# Designing a minibinder against N(4)-acetylcytidine amidohydrolase

The target is N(4)-acetylcytidine amidohydrolase from Gammaproteobacteria.

Target sequence: MTFFARFEDDILAGKKTITIRDEAESHYVPGSIVTVSTLEQGRVFCQLKILSVTPVHLSQLNEFHAEQENMSLPQLKSVIQEIYPGLEQLFVIDYQIYSSNV

Starting binder sequence: NNNADDEDESLLMAYIELRYQIKKVKKLLKKVRSKSIRRSMRRIIRAYRFVAKNIGGMSRRRLKREIRRIIRAILAVNKRVAEANQ

The two are predicted to dock like this:
């Protein structure tokens, strides 16, 4: 599982506990442990335990989802509609820190 | 060896990050004096505009590849800016 480096601190602090993905990138299994790396350099920085993978309709996105992605809710919905015109179902992947000593 | 399965970053998050980084490049462009670095920043902004304009016509794999390439180019330019200020 990969995140941009600017999310590393929030993930390690337990402040970023979800990621939003499309169906092609929703293959994670609840209860599994995933290794997490930065996109920019591939540096492994933690392991996460996957808690759930929940299908969500675009209209069900709320301020919590937007805060987790560091944007406003209108911005989040706008970006989704721009990259996925006509797609209204996404997946919320919920996780917690499993190990920060990687 | 480029196994696409090892690249599990979401397309959505990649595009969100690209928009975030482009906004920062545009702000930095107003402050940077080096003609070489400014030229690279303008090239990056043009590459972003091409992706945004053609987003519906690119495959998912190509779109992820182009976004990653632009983000890496931004990181390289940011490093050049930091070195120029030393």
């Amino acid at each position: 599982m990969t995140f941009f480096a600017r999310f590393e601190d929030d993930i390690l602090a337990g402040k970023k506990t979800i990621t939003i993905r499309d169906e092609a990138e929703s293959h994670y299994v609840p209860g599994s442990i995933v290794t997490v790396s930065t996109l920019e350099q591939g540096r492994v920085f933690c392991q996460l335990k996957i808690l759930s993978v929940t299908p969500v309709h675009l209209s069900q996105l709320n301020e919590f989802h937007a805060e987790q992605e560091n944007m406003s809710l209108p911005q989040l919905k706008s970006v989704i509609q721009e990259i996925y015109p006509g797609l209204e179902q996404l997946f919320v992947i919920d996780y917690q820190i499993y190990s920060s000593n990687v | 060896n480029n196994n696409a399965d090892d690249e599990d970053e979401s397309l959505l998050m990649a595009y969100i990050e690209l928009r975030y980084q482009i906004k920062k490049v545009k702000k930095l462009l107003k402050k940077v004096r080096s003609k070489s670095i400014r030229r690279s920043m303008r090239r990056i902004i043009r590459a972003y505009r091409f992706v945004a304009k053609n987003i519906g016509g690119m495959s998912r794999r190509r779109l992820k590849r182009e976004i990653r390439r632009i983000i890496r180019a931004i990181l390289a330019v940011n490093k050049r800016v930091a070195e120029a200020n030393q």

All structures and outcomes here are computed predictions, and none has been tested experimentally.

## p.Leu11Tyr

What happens when Leu11, in the binder's first helix, becomes tyrosine?

The predicted effect is negative. Leucine rests against target Ile83 and Tyr84, whereas the tyrosine design cannot be placed reliably. A larger, more polar ring may fit this hydrophobic patch poorly.

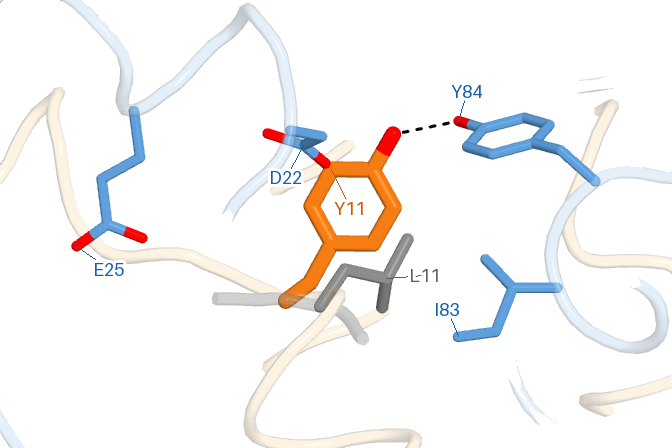
The p.Leu11Tyr site, with the old side chain gray, the new one orange, and target Asp22, Glu25, Ile83 and Tyr84 blue. Dashes in these pictures mark polar contacts in a single prediction; the discussion ignores those that don't recur across predictions.

## p.Leu11Trp

How does tryptophan fare at the same binder position?

It too has a negative predicted effect, leaving the binder's placement uncertain. The space beside target Ile83 and Tyr84 may be too tight for it. The starting sequence remains the parent, the design on which further mutations are made.

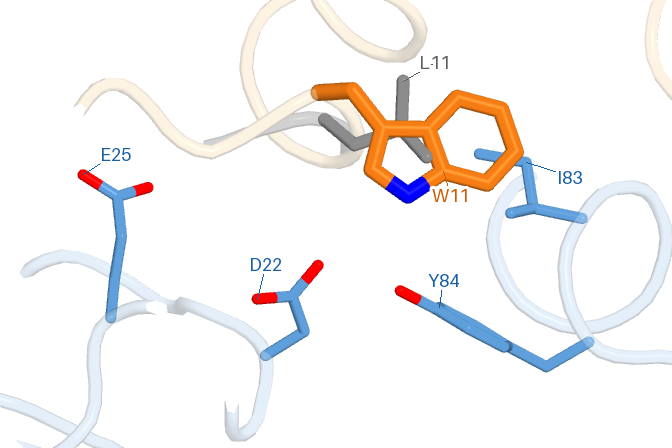
Binder p.Leu11Trp beside target Ile83 and Tyr84.

## p.Ser10His

What if histidine replaces Ser10, in the loop before the binder's first helix?

The effect is predicted to be negative. Serine lies against target Arg21, and with histidine no dependable complex emerges. This loop position may prefer a small side chain.

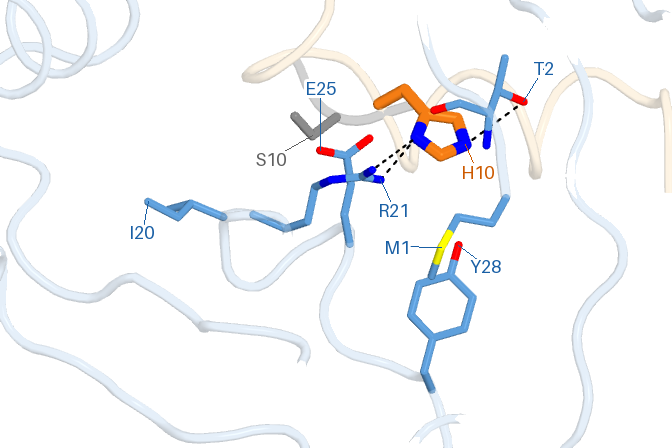
Binder p.Ser10His with target Arg21, Glu25 and Tyr28.

## p.Arg60Met

What comes of exchanging Arg60, in the binder's third helix, for methionine?

The predicted effect is negative. Arginine forms salt bridges with target Asp22 and Glu25, which neutral methionine cannot do. Losing that charge pairing may explain why this design has no convincing placement.

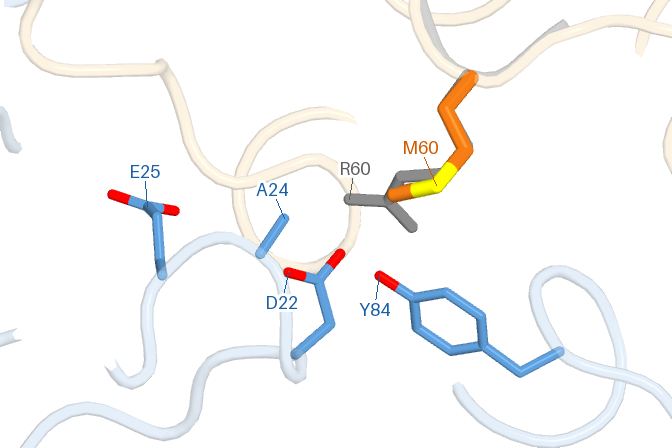
Binder p.Arg60Met near target Asp22 and Glu25.

## p.Glu9Leu, p.Glu17Lys and p.Ile55Thr

How does the binder respond to leucine at loop position 9, lysine at first-helix position 17 and threonine at second-helix position 55?

Together they have a strongly negative predicted effect. In the parent, Glu9 touches target Thr2, Phe4 and Leu39, Glu17 forms a salt bridge with target Arg6, and Ile55 meets target Ile83. Lysine could repel that arginine, but the new complex is too uncertain to inspect, and no single mutation can be blamed.

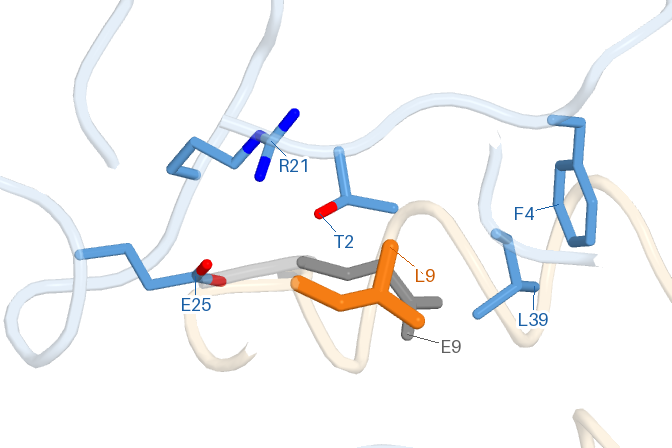
Binder p.Glu9Leu with target Thr2, Phe4 and Leu39.

## p.Glu9Arg

What does reversing the charge of binder Glu9 do?

Arginine's predicted effect is negative. The parent's contacts with target Thr2, Phe4 and Leu39 give way to an uncertain arrangement. A long, positive side chain may be unwelcome near target Arg21.

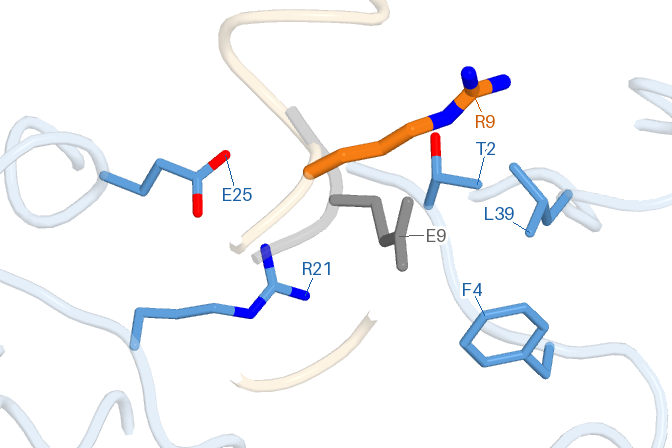
Binder p.Glu9Arg with target Thr2, Arg21 and Leu39.

## p.Ala14Leu

What happens when Ala14, in the binder's first helix, grows into leucine?

The predicted effect is positive, and this design becomes the parent. Alanine only grazes target Phe4, while leucine reaches far enough to pack against it, probably burying more hydrophobic surface.

Neighboring contacts also rearrange: binder Leu11 gains a backbone hydrogen bond to target Asp22, while binder Leu12 loses one to target Tyr84.

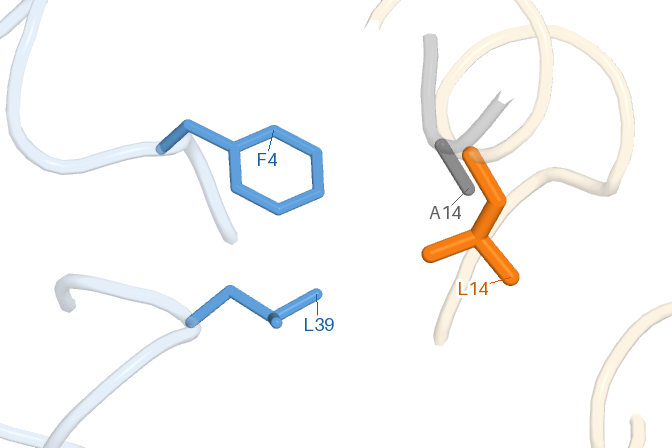
Binder p.Ala14Leu beside target Phe4 and Leu39.

## p.Glu9Ser

How does serine compare with glutamate at binder position 9?

The predicted effect is roughly neutral, so the parent stays. Glutamate now leans on target Leu39, whereas serine merely brushes target Thr2, Glu25 and Leu39. The glutamate's packing therefore seems to contribute little.

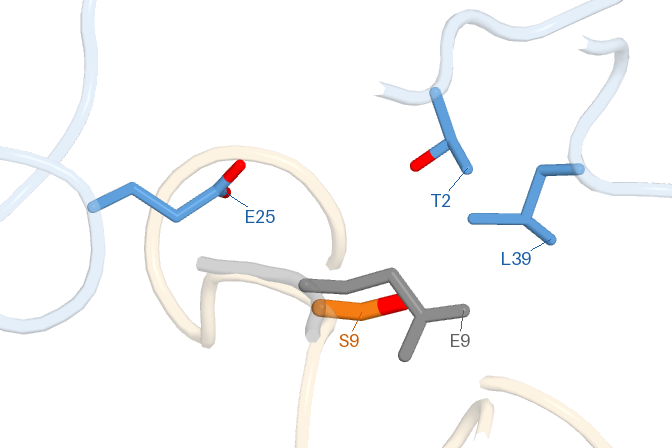
Binder p.Glu9Ser with target Thr2, Glu25 and Leu39.

## p.Ser10Asn, p.Tyr15Asp and p.Ile55Val

What if the binder takes asparagine at 10, aspartate at first-helix position 15 and valine at 55?

A large negative effect is predicted. Binder positions 10 and 55 keep their contacts. Binder Tyr15, however, covers target Val79, Glu82 and Ile83 and hydrogen-bonds to that glutamate, while aspartate touches only the isoleucine. Two backbone hydrogen bonds to target Asp22 also disappear.

Trading a ring for an acid near target Glu82 is a plausible cause, though this mutation is not tested alone.

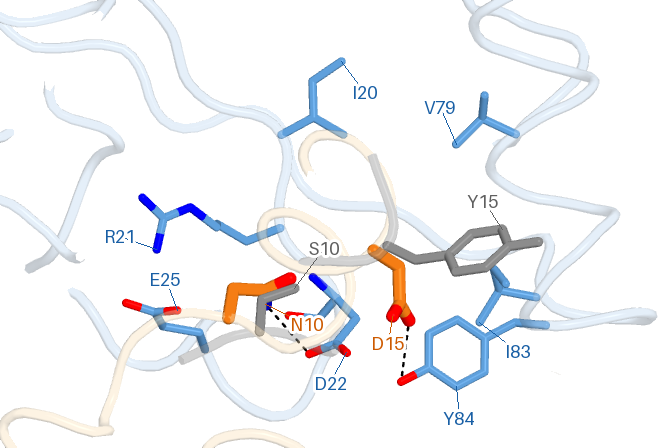
Binder p.Ser10Asn and p.Tyr15Asp with target Arg21, Glu25, Val79 and Ile83.

## p.Met13Glu

What follows when glutamate replaces Met13 in the binder's first helix?

The mutation has a positive predicted effect and is carried forward. Methionine sits against target Phe4 and Arg21, whereas glutamate hydrogen-bonds to target Thr19. The binder shifts, gaining backbone hydrogen bonds from its Asp8 to target Arg21 and its Leu11 to target Glu25, while losing others. The new arrangement may outweigh the cost of approaching target Glu69, another negative charge.

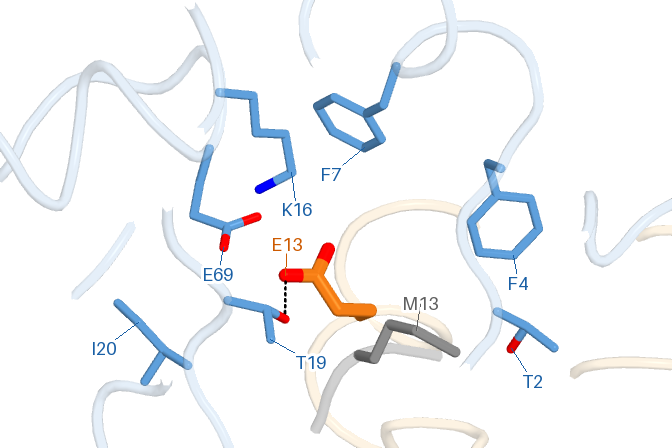
Binder p.Met13Glu with target Phe4, Thr19 and Glu69.

## p.Glu13Arg

And if binder position 13 carries arginine instead?

Here the predicted effect is negative. Arginine gains a salt bridge with target Glu69, but gives up the bond to target Thr19 and presses against positively charged target Arg21. The two backbone hydrogen bonds just gained also vanish. Repulsion and a disturbed loop may cost more than the salt bridge returns.

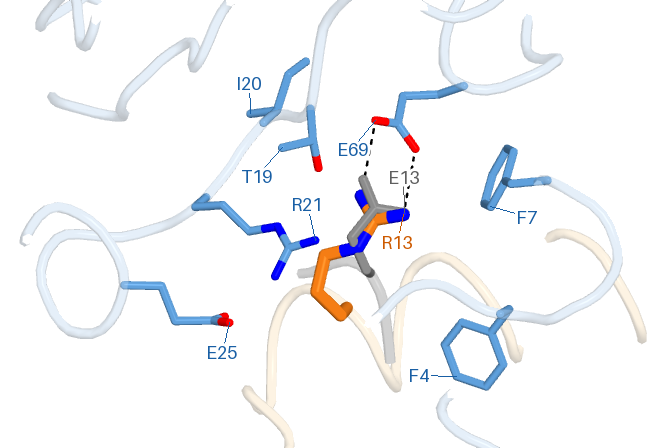
Binder p.Glu13Arg with target Thr19, Arg21 and Glu69.

## p.Leu11Phe

How does phenylalanine do in place of binder Leu11?

Its predicted effect is negative. Both residues contact target Ile83 and Tyr84 and make a backbone hydrogen bond to target Glu25, so the contacts offer no explanation. With tyrosine and tryptophan also unfavorable, leucine's smaller, branched shape seems preferred.

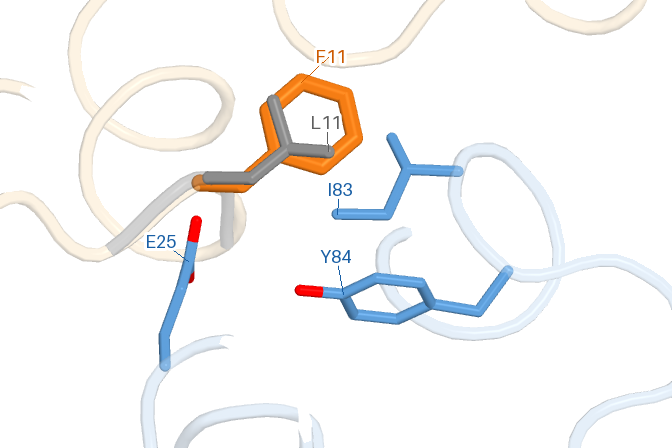
Binder p.Leu11Phe beside target Glu25, Ile83 and Tyr84.

## p.Glu9Asp, p.Tyr20Trp and p.Ile55Lys

What results from giving the binder aspartate at 9, tryptophan at first-helix position 20 and lysine at 55?

The combined predicted effect is positive, and all three enter the parent. The shorter acid keeps contact with target Leu39 and adds a hydrogen bond to target Thr2. Like their predecessors, tryptophan lies against target Arg6 and lysine against target Glu82 and Ile83. Binder Glu13 loses its bond to target Thr19.

The new hydrogen bond, a broader ring against arginine or a positive charge near glutamate could each help, but their contributions cannot be separated.

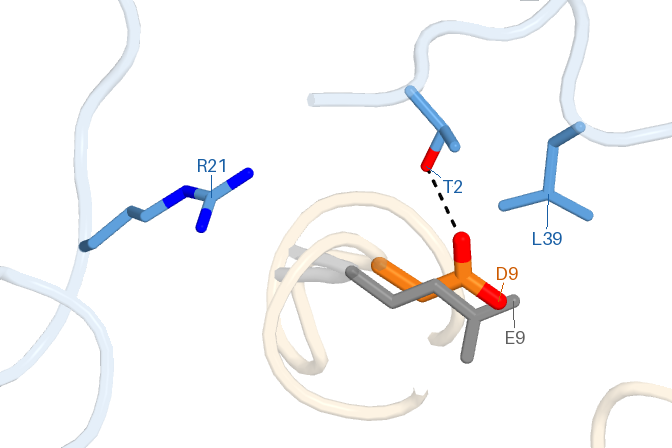
Binder p.Glu9Asp with target Thr2, Arg21 and Leu39.

## p.Lys79Glu

What happens when Lys79, in the binder's third helix, becomes glutamate?

The prediction is essentially unchanged, and the parent keeps lysine. Neither residue makes a lasting contact with the target, which probably explains the tolerance.

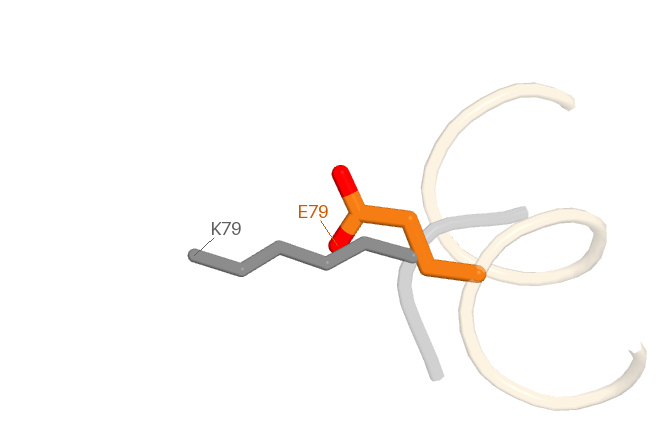
Binder p.Lys79Glu, with no target residue close enough to draw.

## p.Ser10Gln, p.Lys55Asn and p.Lys64Arg

How does the binder fare with glutamine at 10, asparagine at 55 and arginine at third-helix position 64?

The predicted effect is strongly negative. Glutamine leaves target Arg21 and hydrogen-bonds to target Thr2, while binder Asp8 loses contacts with target Met1, Thr2 and Arg21. Asparagine trades packing against target Glu82 for a hydrogen bond to its backbone. Arginine fails to keep lysine's salt bridge with target Glu25.

The added hydrogen bonds apparently cannot offset these losses, though each mutation's share is unknown.

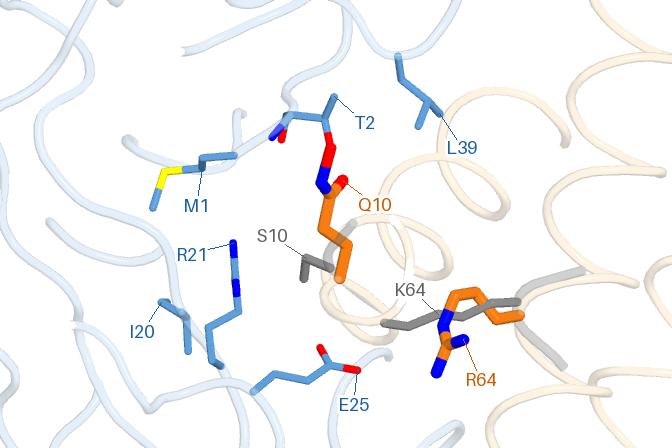
Binder p.Ser10Gln and p.Lys64Arg with target Met1, Thr2, Arg21 and Glu25.

## p.Asp8Lys, p.Gln21Tyr and p.Lys79Glu

What about lysine at binder loop position 8, tyrosine at first-helix position 21 and glutamate at 79?

This combination has a negative predicted effect. Lysine retains aspartate's backbone hydrogen bonds to target Thr2 and Arg21 but loses its packing against target Met1. Tyrosine skims target Glu40, where glutamine has no stable contact, and binder position 79 still makes none.

Since p.Lys79Glu alone is neutral, one or both of the other mutations are probably responsible.

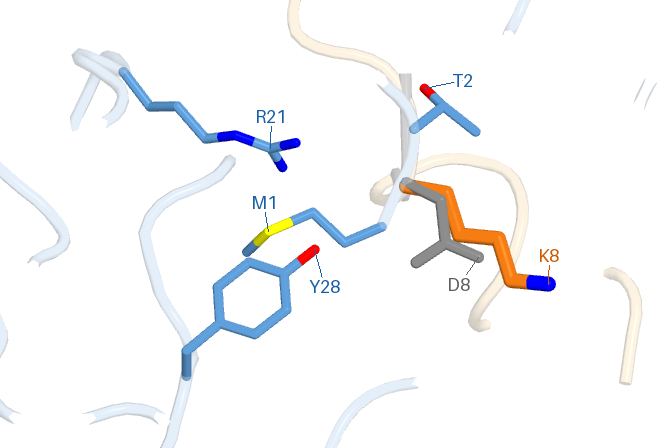
Binder p.Asp8Lys with target Met1, Thr2 and Arg21.

## What does this target want from a binder?

The best design carries p.Glu9Asp, p.Met13Glu, p.Ala14Leu, p.Tyr20Trp and p.Ile55Lys. It is predicted to be far better than the start, with a confidently modelled interface.

Its sequence: NNNADDEDDSLLELYIELRWQIKKVKKLLKKVRSKSIRRSMRRIIRAYRFVAKNKGGMSRRRLKREIRRIIRAILAVNKRVAEANQ

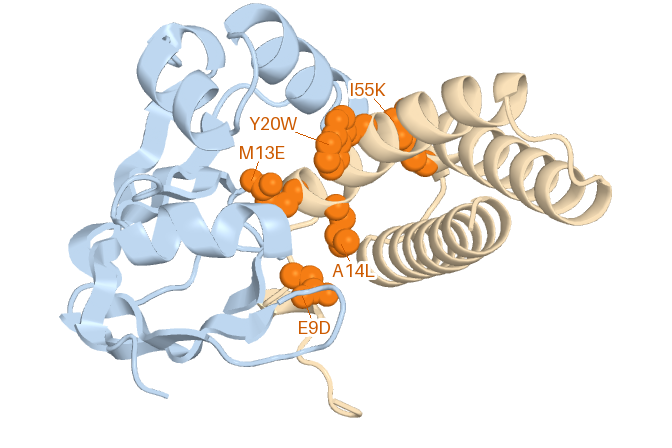
The whole complex, with the target pale blue, the binder pale orange and the side chains that differ from the start as orange spheres.

The predictions favor a hydrophobic face on the binder's first helix: Leu11 against target Ile83, Leu14 against target Phe4 and Leu39, and Tyr15 across target Val79, Glu82 and Ile83. Binder Leu12 and Ile16 extend this face, though neither is varied.

Around it, they favor binder Glu13 over methionine or arginine, and Arg60 paired with target Asp22 and Glu25. Support for binder Asp8, Asp9, Tyr15, Glu17, Trp20, Lys55 and Lys64 comes only from combined mutations. It points to an acidic loop beside the target's first residues, an acid and a ring at target Arg6, and positive charges near target Glu25 and Glu82.

In the binder, the predictions argue against aromatic rings at 11, arginine at 9 or 13, losing the charge at 60, and probably enlarging Ser10.